Side-chain replacements in a minibinder against a KEOPS complex subunit

The target is a KEOPS complex subunit from Nitrososphaerota.

Target sequence: MCWKSIGLRVRCLEILSEAEIRLTFENEEEAEIIAKSLEPDNQPLPRGLTLKMIRNGNAILFKIKCERSVRSLLTTMDDILCMANLALKTMRSLKI

Starting binder sequence: RKKELKNILREIKERFQEALENGDYDVEEVEPEEPDEETEEVVKLLKELYREAAKRGKRGFSYLFAKTWMINFFEALMKAL

The predicted pose of the binder on its target:
């Protein structure tokens, strides 16, 4: 994993599953580029899936609420982590 | 080779946009004109990122990996270069 540290939290209820992902990067520039790529304004999310993203300095907190299956929640978390990792590798190869 | 990397990034972004609008499109044919080790590594990573985004975008959880996310990321990269 290319990020500096990660925090994960998952909570499953009968009608709602929730997860939090906290990624810490080496610097604010890395966090800002990734955060801008994931801004919710233009994102087509399926019904029953909510993603909230908060950046503070070199850290990004993702909050996911899922009224769909637990598998859908886990898939969304994997998508975030996989794509963030590849994006970070790419930025570092470009020396950004 | 900053200019060449920007051109390659632009071409990959355009192929990704075309794939999302019209169907799948292969980025494997995008190659640097005068490759060196650094440029080849970047092109490899950009192609890997495109392939992963396309795969995940077809699986129904596509917001992070659909055209808006990848387009925004490629634009941010070009601006940072």
């Amino acid at each position: 994993m290319c990020w500096k540290s990660i925090g994960l939290r998952v909570r499953c209820l009968e009608i709602l599953s929730e997860a939090e992902i906290r990624l810490t990067f080496e610097n604010e520039e890395e966090a800002e580029i990734i955060a801008k790529s994931l801004e919710p304004d233009n994102q087509p999310l399926p019904r029953g899936l909510t993603l909230k993203m908060i950046r503070n300095g070199n850290a990004i907190l993702f909050k996911i609420k899922c009224e769909r299956s637990v598998r859908s929640l886990l898939t969304t978390m994997d998508d975030i982590l996989c794509m963030a990792n590849l994006a970070l590798k790419t930025m570092r190869s470009l020396k950004i | 080779r900053k200019k060449e990397l920007k051109n390659i990034l632009r071409e990959i972004k355009e192929r990704f946009q075309e794939a999302l609008e019209n169907g799948d499109y292969d980025v494997e044919e995008v190659e640097p004109e005068e490759p060196d080790e650094e440029t080849e590594e970047v092109v490899k990573l950009l192609k890997e990122l495109y392939r992963e985004a396309a795969k995940r975008g077809k699986r129904g959880f596509s917001y992070l990996f659909a055209k808006t996310w990848m387009i925004n990321f490629f634009e941010a990269l070009m601006k940072a270069l």

All structures and binding effects here are computed predictions, and measurements in the laboratory could turn out differently.

1. What do V42K, A53L and R59E in the binder's helix 2, with F73Y in helix 3, do to the starting design? Result: Predicted binding is far weaker, so the start remains the incumbent. In it, Val42 rests against target Ser93 and Leu94, and Phe73 against target Ile33, Ser37, Ala87 and Met91. The new design cannot be placed reliably, leaving its contacts unknown. Lysine may suit the Leu94 patch poorly, and Glu59 may repel target Asp79, but no single replacement can be blamed.

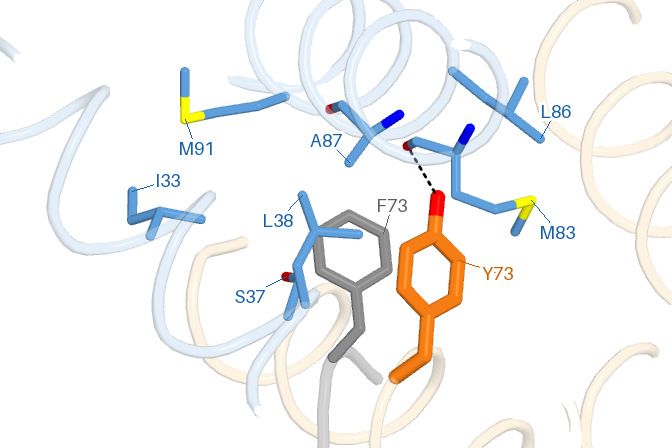
F73Y is shown with the old side chain in gray, the new one in orange, and target residues including Ile33, Ser37, Ala87 and Met91 in blue. Here and below, any dashes link polar atoms that lie close in one sampled model; the text follows the consensus of the predictions, so the two can differ.

2. How does the binder fare with E52Q in helix 2 and W69Y in helix 3? Result: This design is inferior by the score and is set aside. In the incumbent, Glu52 lies against target Cys82, Met83 and Leu86, while Trp69 covers target Ser37, Leu38 and Met83. No dependable complex emerges after the replacements, though tyrosine's smaller ring would plausibly fill less of the tryptophan's site.

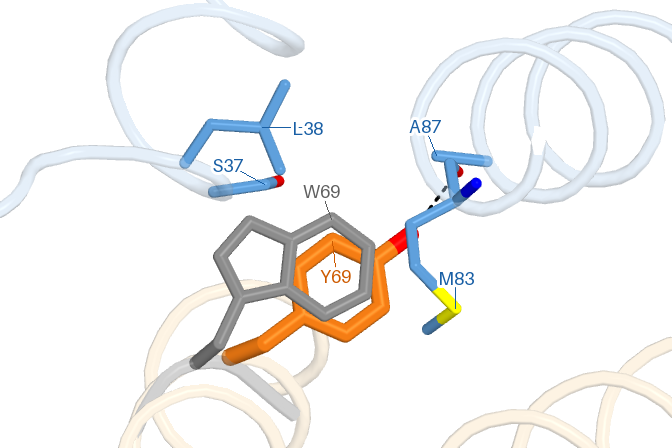
W69Y is shown beside target Ser37, Leu38, Met83 and Ala87.

3. What follows from T68Q and F73T, both in helix 3? Result: Predicted binding is about the same, and the incumbent stays. Thr68 hydrogen-bonds to the backbone of target Asn42, whereas Gln68 bonds to target Gln43. Thr73 keeps target Ser37 and Ala87 but gives up Ile33 and Met91. Meanwhile, binder Trp69 trades its contact with target Ser37 for a hydrogen bond to the Leu38 backbone, and binder Leu45 reaches target Lys89 and Thr90. Gains and losses seem to cancel.

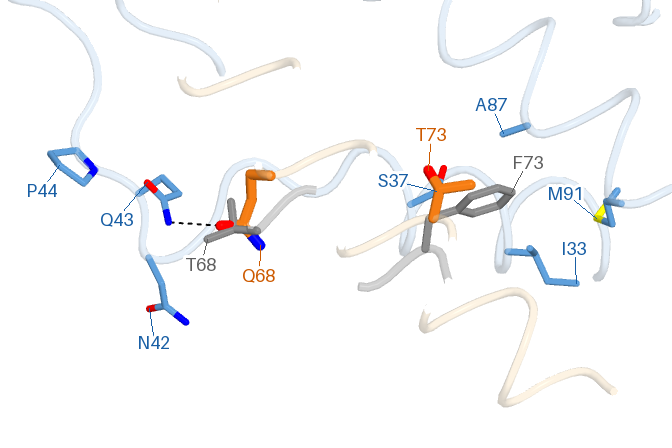
F73T and T68Q are shown with target residues including Ser37, Asn42, Gln43 and Ala87.

4. What is the effect of E48Y in helix 2 with Y63R in helix 3? Result: The design is a far poorer predicted binder, and neither replacement is kept. Glu48 leans on target Leu86 in the incumbent, while Tyr63 has no lasting contact with the target. The new binding position is uncertain, and these sparse contacts do not explain so large a loss.

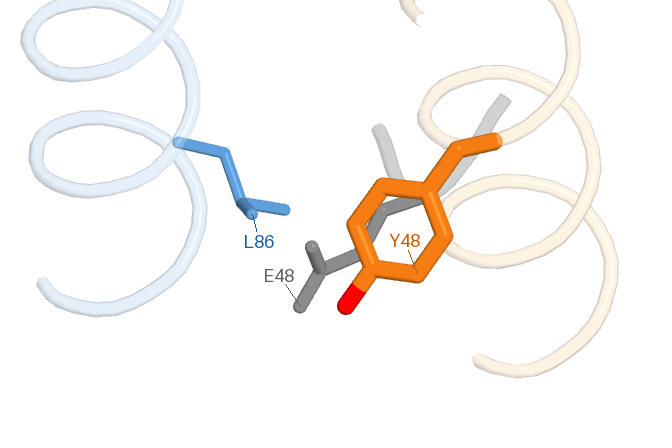
E48Y is shown next to target Leu86.

5. What happens with E38Q and V42T in helix 2, plus Y63N and F65A in helix 3? Result: Predicted binding is weaker, so the incumbent holds. Position 38 exchanges a salt bridge with target Lys95 for a hydrogen bond to the Ser93 backbone. Thr42 also bonds to target Ser93 and still touches Leu94. Position 63 stays off the interface, and position 65 only grazes the target before and after. The lost charge pair and aromatic bulk may outweigh the new bonds.

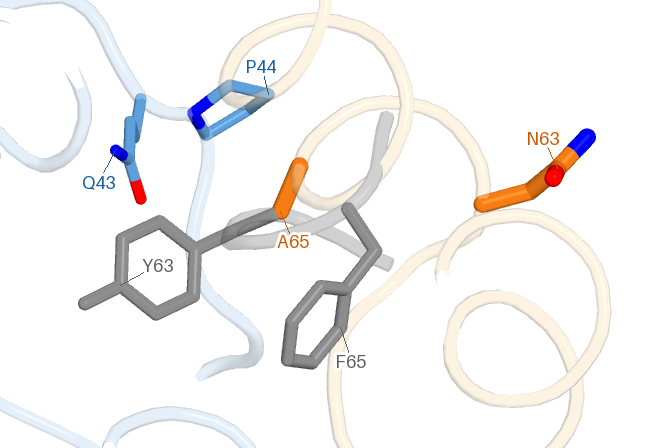
F65A and Y63N are shown with target Gln43 and Pro44, the old binder laid onto the new pose.

6. How do R56E in helix 2 and F65V in helix 3 affect the design? Result: It is far inferior by the score and is dropped. The incumbent's Arg56 forms salt bridges with target Asp78 and Asp79, and its Phe65 brushes target Asp79 and Ile80. The new design has no trustworthy placement. Repulsion between Glu56 and the aspartates is a likely contributor, although F65V is not tested separately.

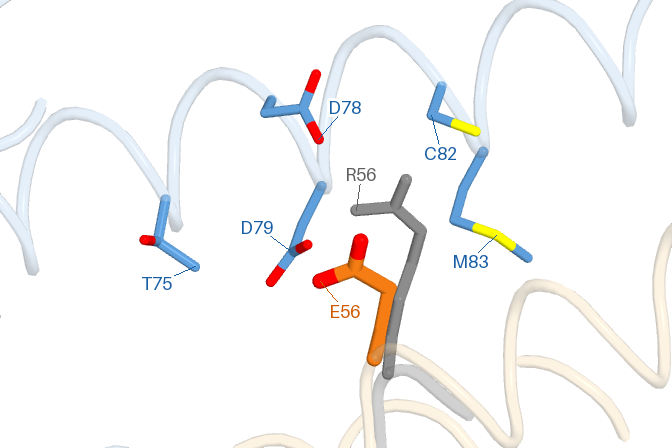
R56E is shown near target Asp78, Asp79 and Met83, the variant laid onto the earlier design's pose.

7. What comes of L49I, E52L and R56M in helix 2, together with A66V in helix 3? Result: Predicted binding is stronger, and all four pass into the new incumbent. Ile49 retains target Met83 and Leu86, and Leu52 takes over the glutamate's contacts with target Cys82, Met83 and Leu86, a nonpolar patch that probably suits leucine better. Met56 touches target Asp79 without the former salt bridges, so those are dispensable here. Val66 makes no steady target contact. Elsewhere, binder Leu45 gains target Lys89 and Thr90, and binder Arg59 gains target Thr75. The credit belongs to the set.

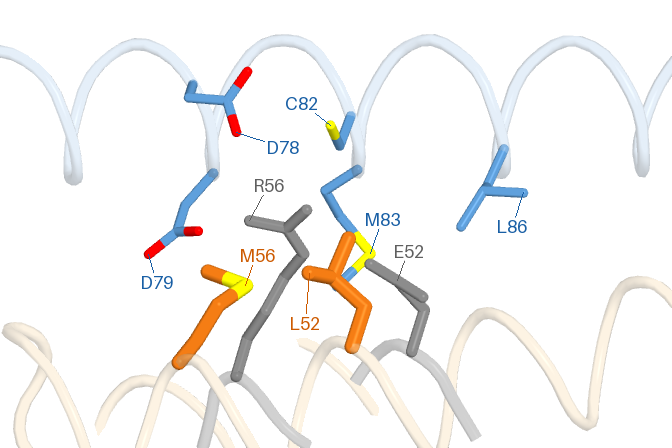
E52L and R56M are shown with target Asp78, Asp79, Cys82, Met83 and Leu86.

8. How does the incumbent respond to A53P in helix 2, F61Y in the following loop, and L64F and N72D in helix 3? Result: The design is a much poorer predicted binder and is discarded. Beforehand, Phe61 touches target Thr76, Leu64 target Pro44, and Asn72 target Ser37; afterward, the interface is unresolved. Proline lacks the backbone amide hydrogen that a helix relies on, so Pro53 may distort helix 2 near target Met83, though the other replacements could also matter.

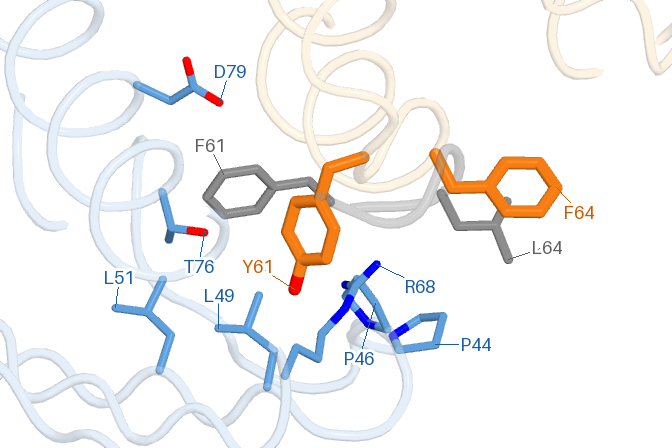
F61Y and L64F are shown with target residues including Pro44, Pro46 and Thr76, the variant laid onto the earlier design's pose.

9. What about E38K, L45I and L52R in helix 2, with L81F at the binder's C terminus? Result: By the score this design is far inferior, leaving the incumbent in place. With no reliable new complex, only the old contacts offer clues. Arg52 would bring a charge to target Cys82, Met83 and Leu86, and Lys38 would sit near the like-charged target Lys95. Either could hurt, as could reshaping binder Leu45 against target Thr90 or binder Leu81 against target Ile96.

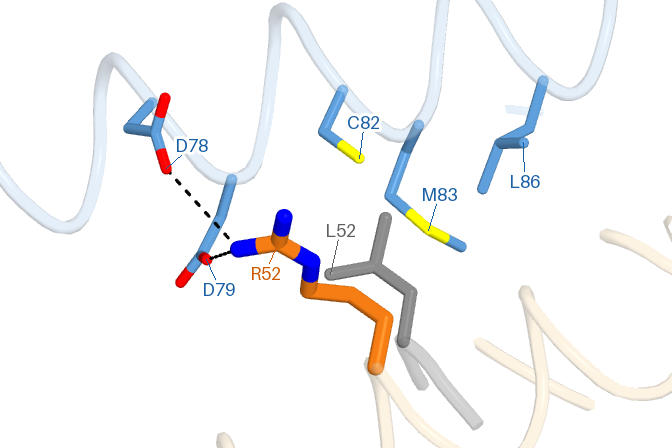
L52R is shown among target Asp78, Asp79, Cys82, Met83 and Leu86.

10. Where do L45N in helix 2 and F73T in helix 3 take the design? Result: It is a better predicted binder and becomes the incumbent. Asn45 keeps target Thr90 but releases Lys89, and Thr73 keeps target Ser37 but releases Ala87 and Thr90. The gains lie elsewhere: binder Trp69 hydrogen-bonds to the backbone of target Leu38 and reaches Ile80, while binder Ala76 meets target Lys36. The same tryptophan bond appears in design 3, which shares F73T, so a smaller residue at 73 may let Trp69 settle in.

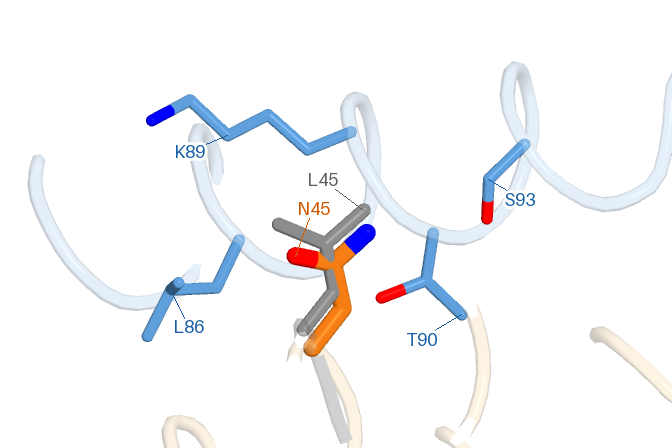
L45N is shown with target Leu86, Lys89, Thr90 and Ser93.

11. What changes with L52Q in helix 2 and W69Y in helix 3? Result: Predicted binding is far weaker, and both are rejected. Gln52 leaves the leucine's partners, target Cys82 and Met83, to hydrogen-bond with Asp79 and touch Leu86. Tyr69 still meets target Leu38 and Met83, but loses the backbone hydrogen bond and the Ile80 contact. Binder Ile49 also parts from target Met83. The new polar bond apparently cannot make up for looser nonpolar packing.

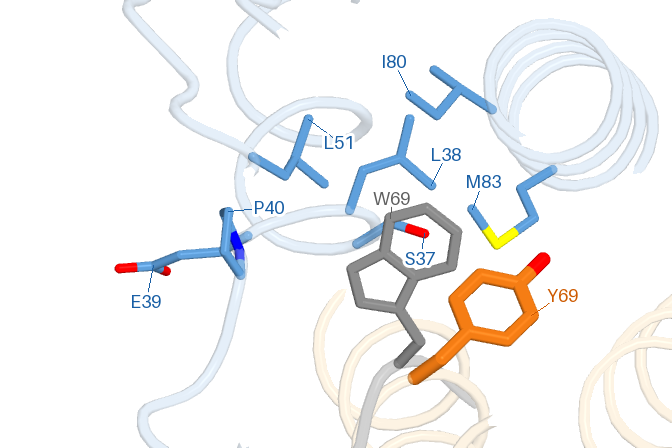
W69Y is shown with target residues including Leu38, Ile80 and Met83.

12. How do L9D in helix 1, V42A in helix 2, and T68V and L77T in helix 3 compare with the incumbent? Result: They make a far poorer predicted binder and are not carried forward. In the incumbent, Leu9 and Val42 both touch target Leu94, Leu77 lies on target Thr90 and Met91, and Thr68 hydrogen-bonds to target Gln43. The new contacts cannot be established. Three replacements would reduce nonpolar cover near the target's C terminus, and the Val68 side chain cannot hydrogen-bond, so several causes are plausible.

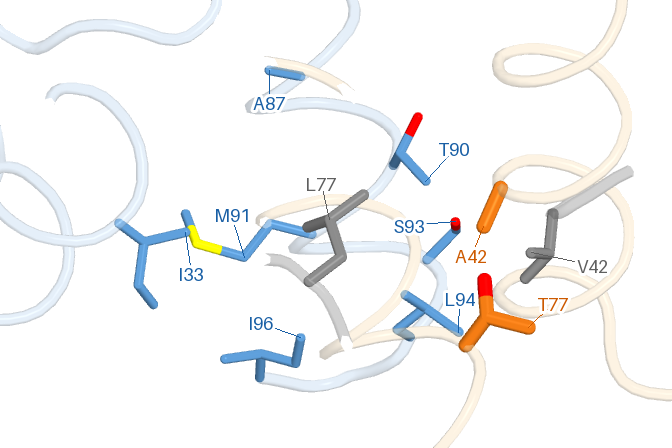
L77T and V42A are shown near target Thr90, Met91, Ser93 and Leu94, the variant laid onto the earlier design's pose.

13. What do T68Q and K79E, both in helix 3, bring about? Result: The design is superior by the score and takes over as incumbent. Lys79 has no steady target partner, but Glu79 forms a salt bridge with target Lys36. Gln68 touches target Gln43 without the threonine's hydrogen bond. Binder Asn72 and Thr73 gain hydrogen bonds to target Asp41 and the Ser37 backbone, respectively, and binder Phe61 reaches target Leu45. The new charge pair is an appealing explanation, although its effect is not isolated.

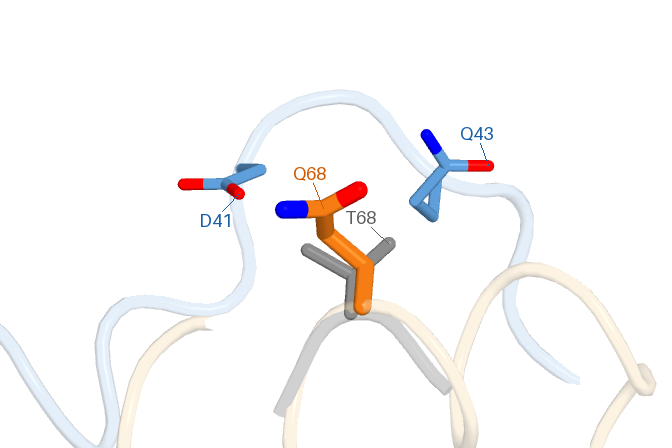
T68Q is shown beside target Asp41 and Gln43.

14. How does F61R in the loop combine with W69Y in helix 3? Result: Predicted binding is much weaker, so the incumbent stands. Arg61 forms a salt bridge with target Asp79 but abandons the phenylalanine's nonpolar partners, target Leu45, Pro46 and Leu49. Tyr69 bonds to the backbone of target Met83 instead of Leu38 and loses Ile80. Binder Ser62 also loses its hydrogen bond to the target Pro44 backbone. The new polar contacts seem a poor exchange for the fit of the original rings.

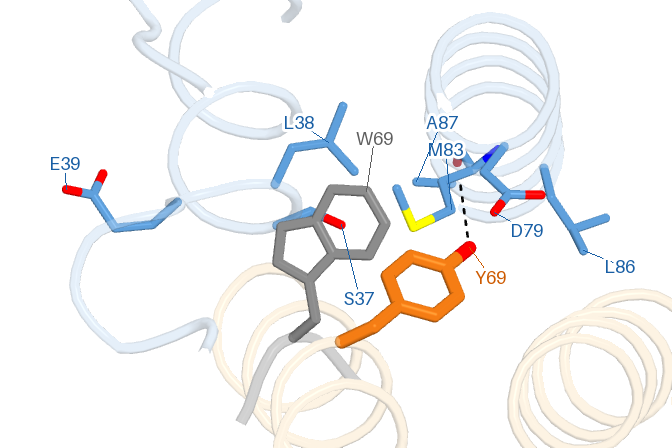
W69Y is shown near target Ser37, Leu38, Asp79 and Met83.

15. What is the outcome of W69Y in helix 3 with L81V at the C terminus? Result: This design is far inferior by the score, and the incumbent is unchanged. Its placement is too uncertain to read contacts from. Tyrosine may fail to reproduce the hold of Trp69 on target Leu38, Ile80 and Met83, while valine may fall short of target Leu94 and Ile96, which Leu81 reaches.

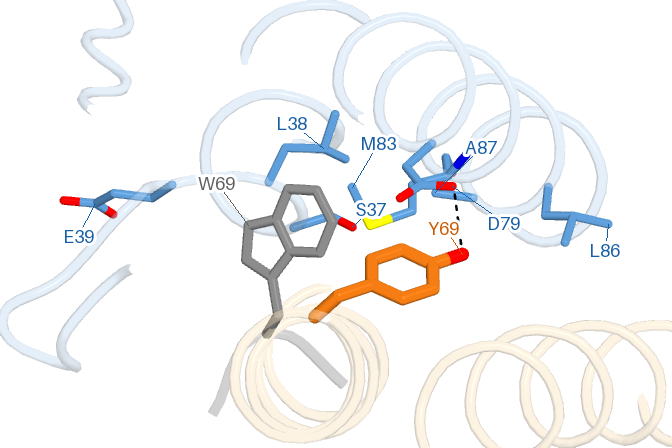
W69Y is shown with target residues including Leu38, Met83, Leu86 and Ala87.

16. How does the binder do with R59V in helix 2, W69F and A80M in helix 3, and L81E at the C terminus? Result: It is a far poorer predicted binder, and the incumbent remains. No convincing complex is modelled. Val59 cannot keep the arginine's salt bridge with target Asp79, and the Phe69 ring has no donor for the target Leu38 backbone. Met80 may crowd target Ile33 and Ile96, and Glu81 would put a charge beside target Leu94. Any of these could contribute.

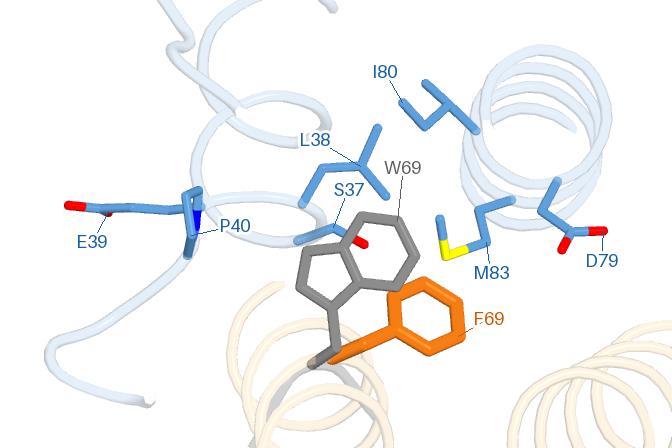
W69F is shown near target Leu38, Pro40, Ile80 and Met83.

The best overall is design 13, a far better predicted binder than the start. It carries L45N, L49I, E52L, R56M, A66V, T68Q, F73T and K79E.

Final binder sequence: RKKELKNILREIKERFQEALENGDYDVEEVEPEEPDEETEEVVKNLKEIYRLAAKMGKRGFSYLFVKQWMINTFEALMEAL

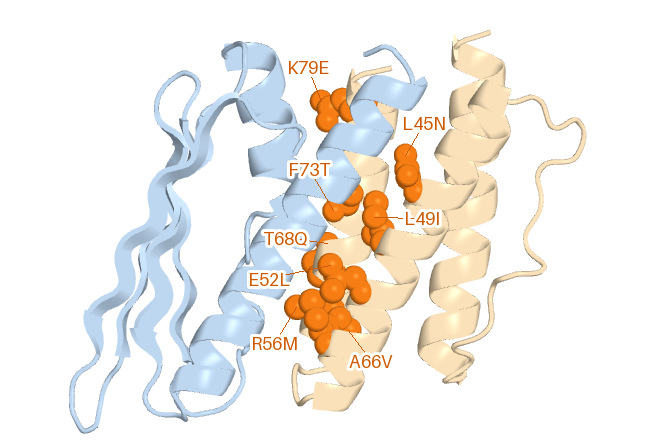
The whole final complex is shown with the target in pale blue, the binder in pale orange, and side chains that differ from the start as orange spheres.

The predictions favor a nonpolar center, with binder Ile49, Leu52 and Trp69 gathered around target Met83. Tryptophan offers both a broad ring and a hydrogen bond to the target Leu38 backbone. Every design replacing it is a poorer predicted binder, though none changes it alone. Nonpolar side chains also appear suited to the flanks: Phe61 against target Leu45, Pro46 and Leu49, and binder Leu9, Val42, Leu77 and Leu81 around target Leu94.

Around these patches, the favored design has matched polar partners: Glu79 with target Lys36, Glu38 with target Lys95, Arg59 with target Asp79, Asn45 with target Ser93, Asn72 with target Asp41, and a small Thr73 with target Ser37. The predictions argue against smaller rings at binder position 69, acids at 56 or 59, charges at the nonpolar positions, and proline within helix 2. Each preference is inferred from replacements made in combination.